Editing a helical minibinder against dihydrofolate reductase

The target was dihydrofolate reductase from the Bacteroidota/Chlorobiota group: MKVCLIVAHDPNLVIGHEGGLPWRIKEDLAFFKKTTMGAPIIMGRNVFSDIGGKPLPGRKNIVVSSTLSSQETQTDVYATFEEALHAAKAYAKEQSTDLFLIGGRRIYEEGLTIADRLYITEVLEPYEGDTTFPEYRNEINTVWECTSVTPGDEVIYKVYDRKSSI

The starting binder had 80 residues in three helices: MSAEEQLEAFEELARKVARAARKARSEELRQDFTELLMQTERALNRVWERRRRRGGGDEEEEADQTLDNIREALEELEQQ

Co-folded model of the target and the binder:
Amino acid sequence: MKVCLIVAHDPNLVIGHEGGLPWRIKEDLAFFKKTTMGAPIIMGRNVFSDIGGKPLPGRKNIVVSSTLSSQETQTDVYATFEEALHAAKAYAKEQSTDLFLIGGRRIYEEGLTIADRLYITEVLEPYEGDTTFPEYRNEINTVWECTSVTPGDEVIYKVYDRKSSI
Amino acid sequence: MSAEEQLEAFEELARKVARAARKARSEELRQDFTELLMQTERALNRVWERRRRRGGGDEEEEADQTLDNIREALEELEQQ
């Protein structure tokens, strides 16, 4: 079981603008669905709102919020990232799946310190945005090893695995 | 070239290679472009690592040569 982080960002690490993605790339949306299907997903309150305030089908939806409830959202809600992560790990182990951190910025910040794998979609063109992914590229080859590079429709799909400490 | 200039050059080259892979007329050629893309990305990652370390001239010269080599390979593949 791996703790995975999945994100699409542009050349300047942009991941969002005005409560949504600055781009619409259908291939990447399909990739996201296929990659996360059947697994627990952890998101922040703002991401839950951005996807329409309803759980994504076929995945165990876990929301980090100190103000929302499971009744309001029809998801599992935890006040802290650590509680959400613990619950997601238990579900992933029981179901023999990985788990996925799907954003936003705060979830990614916490996730980068503990994730085993990054699924990165690099959008080829720069976009205007108000939210960015934390800088990680200067840690490639030291923290992260690139294990896969695949060209897509106006994107490059990359997989990074966390290098083992000795 | 400086590490910043090399980052820009490799990023531009990666975009060109990725777009060429999408337009490839055969699966064999698409695979050749994809391998070139991986080479380009590995070179880009080494520049990111060097920028963090502020590494010196041997690595800078090697990166310039790699950039030239990948550009030539891209041109050759595009003629097929």

The site combined a partly nonpolar strand surface, including target V149, P151 and I156, with more polar surroundings. Binder helix 1 brought arginines up to target L124 and the acidic E27, E125, D153 and E154. Helix 2 crossed the strands near target K158 and continued to the stretch around R137, N138 and I140. All structures and binding changes described here were computed predictions, not experimental observations.

The first design combined R22A with E78L, and predicted binding was greatly reduced. In helix 1, R22 had formed a salt bridge with target E27 and rested against G152 and D153, whereas E78 in helix 3 had no lasting contact. The variant could not be placed reliably on the target. Losing the arginine's charge and reach seemed the likelier cause, though the edits were not separated.

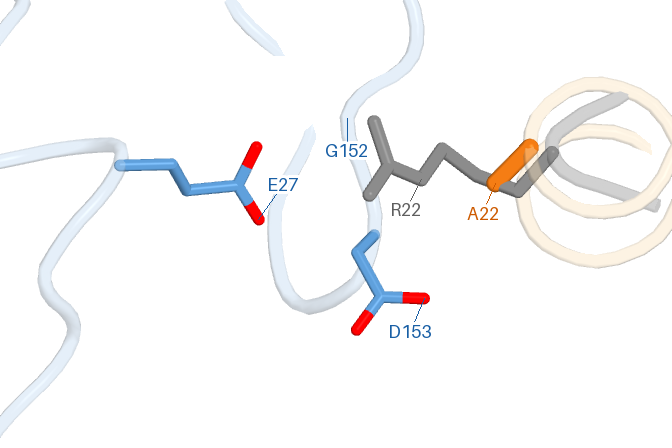
R22A beside target E27, G152 and D153, with the old side chain gray, the new one orange and target residues blue. Only one of the repeated predictions is pictured each time, with dashes for its possible hydrogen bonds; the text counts only contacts that most of the models share.

With R50A and R52A, both in helix 2, predicted binding was essentially unchanged. Position 50 made no consistent contact either way. R52 had leaned on target N138, which the alanine only grazed. Neither arginine appeared to contribute much, and the starting design remained the current lead.

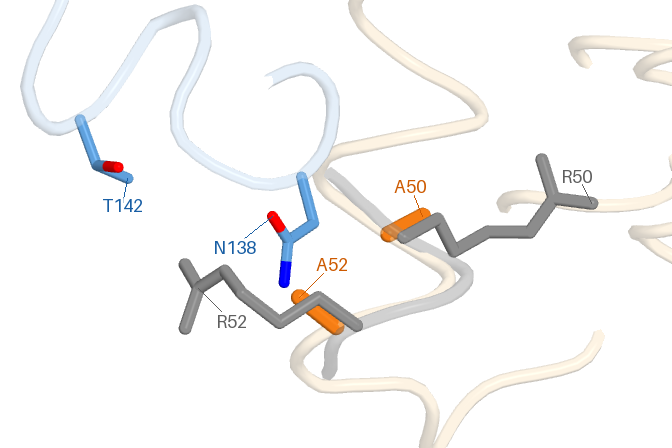
R52A and R50A, shown with target N138 and T142.

Together, R22Q, M38V and E41Q reduced predicted binding. Q22 still touched target G152 but gave up D153 and the E27 salt bridge. In helix 2, M38 had covered target S148 and V149, while the shorter valine scarcely reached V149. Q41 traded a salt bridge to target K158 for a hydrogen bond. It also removed a negative charge close to target E122, but any relief was apparently outweighed by the losses.

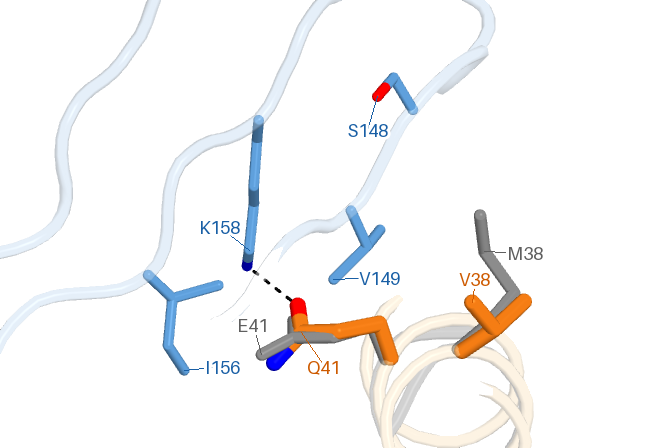
E41Q and M38V near target S148, V149, I156 and K158.

Next came A18L, R22D and L37Y, which sharply reduced predicted binding and left no dependable binding arrangement. A18 in helix 1 had sat against target I156, and L37 in helix 2 against V149, P151 and I156. Larger side chains may have crowded this nonpolar patch, while D22 would have brought negative charge toward an acidic region. Any of these could have contributed.

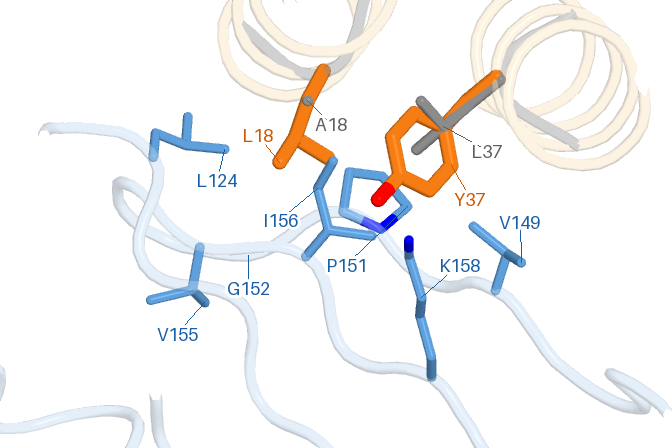
L37Y and A18L laid onto the earlier design's pose, near target V149, P151 and I156.

R19V with W48L also left predicted binding greatly reduced, and the binder's placement uncertain. R19 in helix 1 had lain against target L124 and formed salt bridges with E125 and E154, which valine cannot do. W48 in helix 2 had spread over target E135, R137 and N138, where leucine would offer less surface. The pair plausibly weakened both ends of the interface.

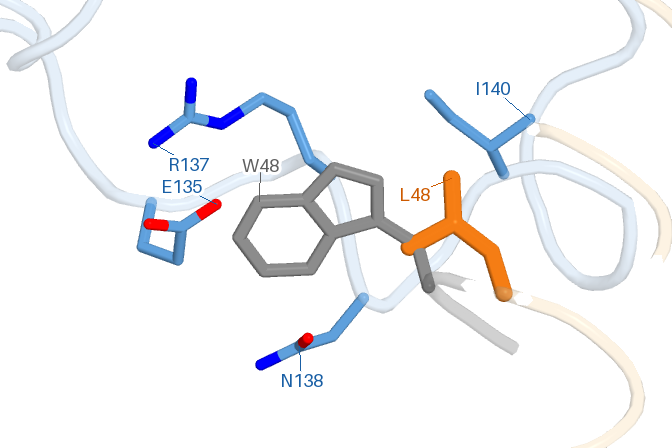
W48L beside target E135, R137, N138 and I140.

In the design carrying A21H, R22K and Q79A, predicted binding was strongly reduced. H21 in helix 1 touched target P151 as alanine had, and position 79 in helix 3 stayed out of the interface. K22 paired with target D153 but no longer reached E27 or G152. Elsewhere, binder R19 lost target L124 and E154, and binder T34 lost target P151. The bulkier histidine or the changed salt bridge may have shifted the binder; keeping a positive charge at 22 was not enough here.

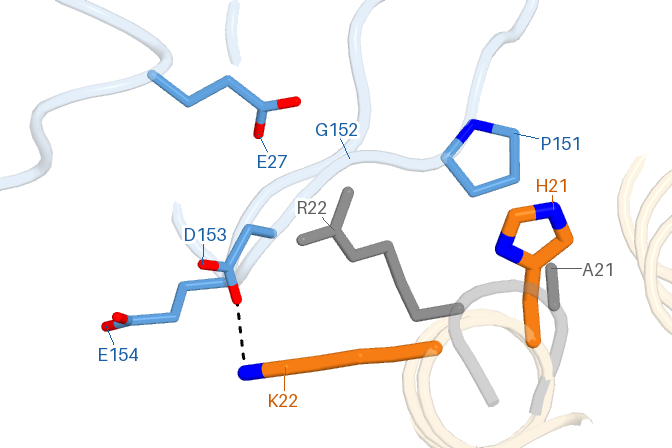
R22K and A21H with target E27, P151, G152 and D153.

The helix 2 edits N45W and W48Y reduced predicted binding by a wide margin. W45 kept the asparagine's contact with target I140 and added C146, while Y48 held R137 and N138, gained a hydrogen bond to R137 and lost E135. These local changes hardly explained the result. Farther away, however, binder R22 left target E27 and G152 to pair with D153, and binder M38 lost target S148, suggesting that the new rings had altered how the binder sat.

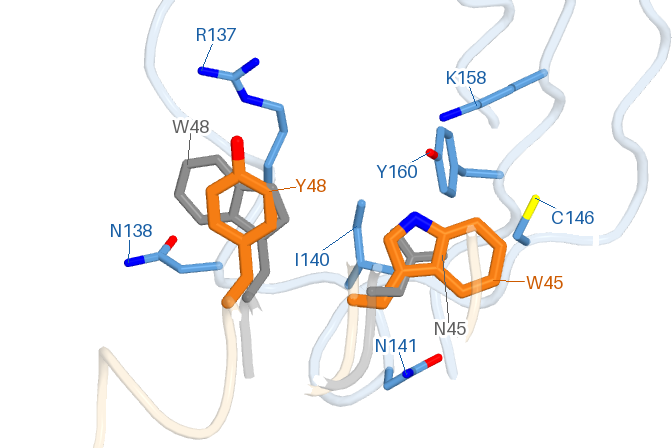
N45W and W48Y near target R137, N138, I140 and C146.

After R15L, R19W and E41Q, predicted binding was greatly reduced, with no trustworthy model of the complex. R15 and R19 in helix 1 had both rested on target L124. Nonpolar replacements might suit a leucine, but W19 could not pair with target E125 and E154, nor could Q41 keep the K158 salt bridge. Lost charge pairing was a reasonable, unproven explanation.

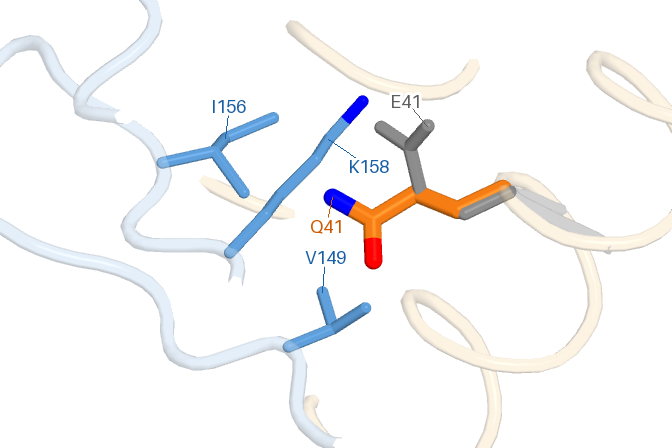
E41Q laid onto the earlier design's pose, with target V149, I156 and K158.

Combining R19K and M38P severely reduced predicted binding, again without a reliable placement. Lysine preserved the charge facing target E125 and E154, though with less reach. Proline lacks the backbone NH that a helix relies on, and may have distorted helix 2 just where M38 had met target S148 and V149.

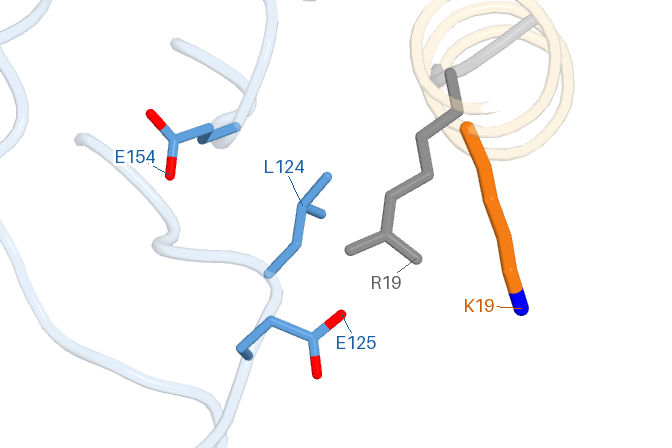
R19K beside target L124, E125 and E154.

With R46N, R52D and R54G, predicted binding was improved. In helix 2, R46 had only brushed target N141, whereas N46 hydrogen bonded to it. D52 kept the contact with target N138 and added a hydrogen bond. Position 54, in the following loop, had no regular contact before or after. Short polar side chains seemed a good match for these target asparagines, although no single edit could be credited. All three were carried forward in the current lead.

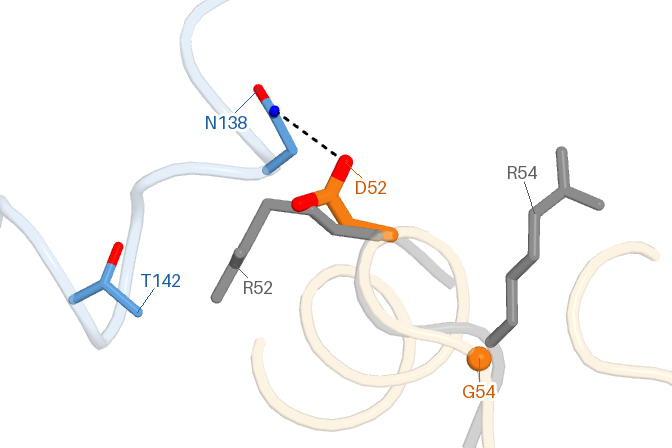
R52D and R54G, shown with target N138 and T142.

On that background, E41G, N46Q and D52E greatly reduced predicted binding, and no convincing complex emerged. Glycine removed the side chain that had touched target V149 and paired with K158, and it tends to destabilize helices. The other edits each added a methylene group, possibly spoiling the hydrogen bonds to target N141 and N138.

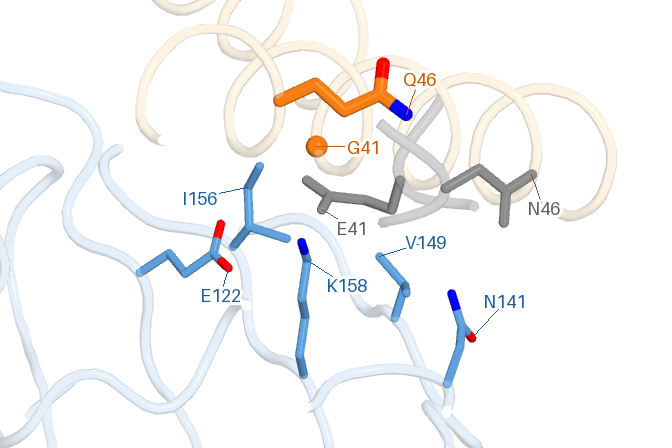
E41G and N46Q with target E122, N141, V149 and K158.

For R15S with A18R, predicted binding was again much reduced, and the binder's position was unresolved. Serine would offer little of the long side chain that had lain against target L124. Arginine at 18 probably needed more room than was available beside target I156, a reading consistent with the earlier design containing A18L.

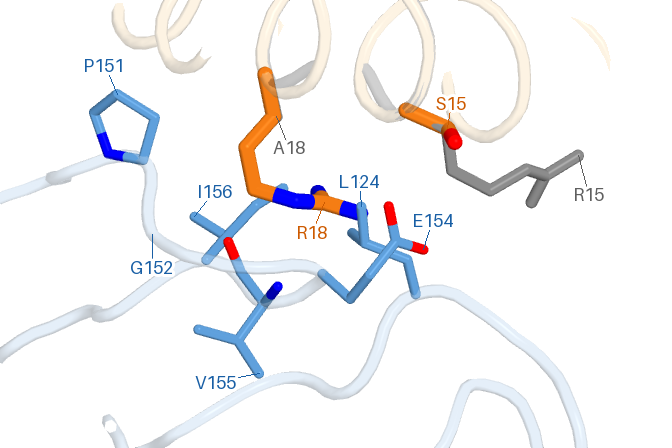
A18R and R15S laid onto the earlier design's pose, near target L124, E154 and I156.

The pair M38Q and D52A improved predicted binding. Q38 gave up methionine's contact with target S148 but stayed against V149 and hydrogen bonded to its backbone. Glutamine has similar reach to methionine, with an amide suited to an exposed strand backbone. A52 still touched target N138 without the hydrogen bond, which was evidently dispensable here, and binder E49 gained contact with target T142. The backbone bond was a plausible contributor, but was not tested alone. Both edits entered the current lead.

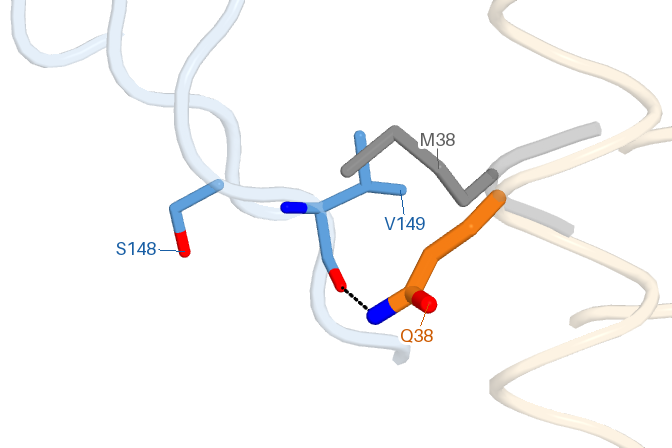
M38Q beside target S148 and V149.

When R19K and T34I were added, predicted binding was reduced. K19 retained target L124 and the E125 salt bridge but lost E154, perhaps because lysine's small amino group cannot span acids as arginine's broad tip can. I34 in helix 2 touched target P151 just as threonine had. Binder Q38 also lost its packing and hydrogen bond with target V149, so the disturbance extended beyond the edited positions.

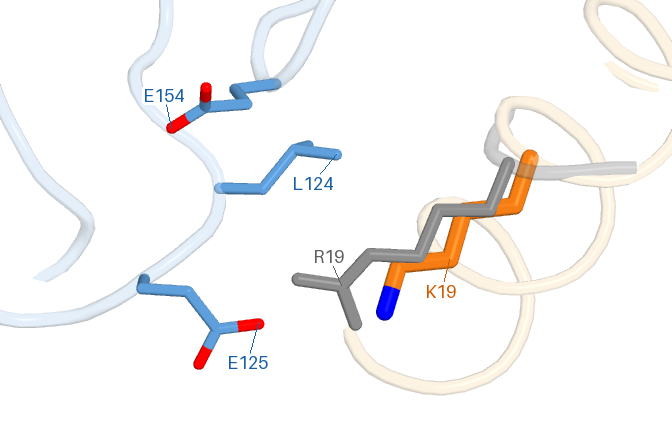
R19K with target L124, E125 and E154.

R19Y and A52L together reduced predicted binding steeply, leaving no credible placement. Tyrosine could not replace the salt bridges to target E125 and E154, and leucine put a larger nonpolar group beside target N138. Earlier designs made the loss of R19 the stronger suspect, without clearing L52.

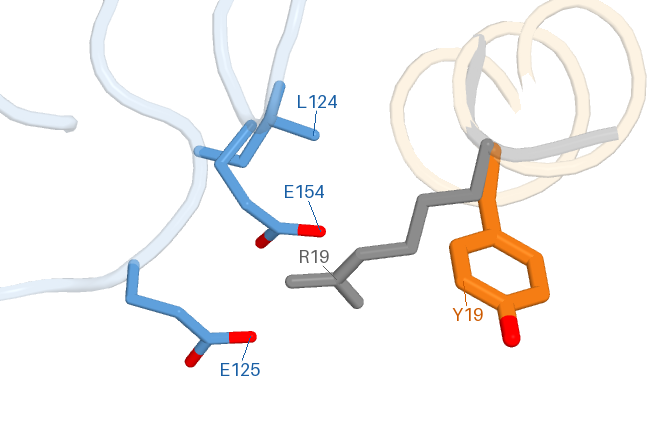
R19Y laid onto the earlier design's pose, with target L124, E125 and E154.

The best design overall carried M38Q, R46N, R52A and R54G, with a confidently modelled interface and improved predicted binding relative to the start: MSAEEQLEAFEELARKVARAARKARSEELRQDFTELLQQTERALNNVWERRARGGGGDEEEEADQTLDNIREALEELEQQ

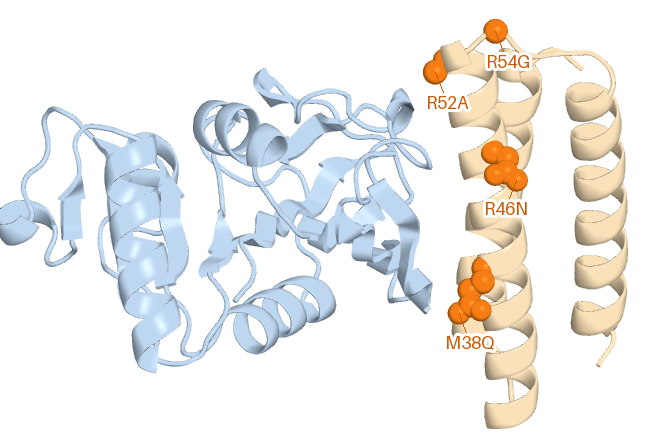
The final complex, with the target pale blue, the binder pale orange and side chains that differ from the start as orange spheres.

Because every design combined edits, the preferences at single positions remained inferences. The predictions favored arginines at binder positions 19 and 22 facing target E125, E154 and E27, with R15 alongside L124. Against the target's V149, P151 and I156 patch, they favored small alanines at binder positions 18 and 21, with T34 and L37. Along the rest of helix 2, they favored glutamine at 38 for the target V149 backbone, glutamate at 41 for K158, asparagines at 45 and 46 for I140 and N141, tryptophan at 48 for R137 and N138, and a short residue at 52. They argued against replacing the helix 1 arginines at the interface, even with lysine, adding bulk at 18, 21, 37 or 45, and putting proline or glycine in the middle of helix 2.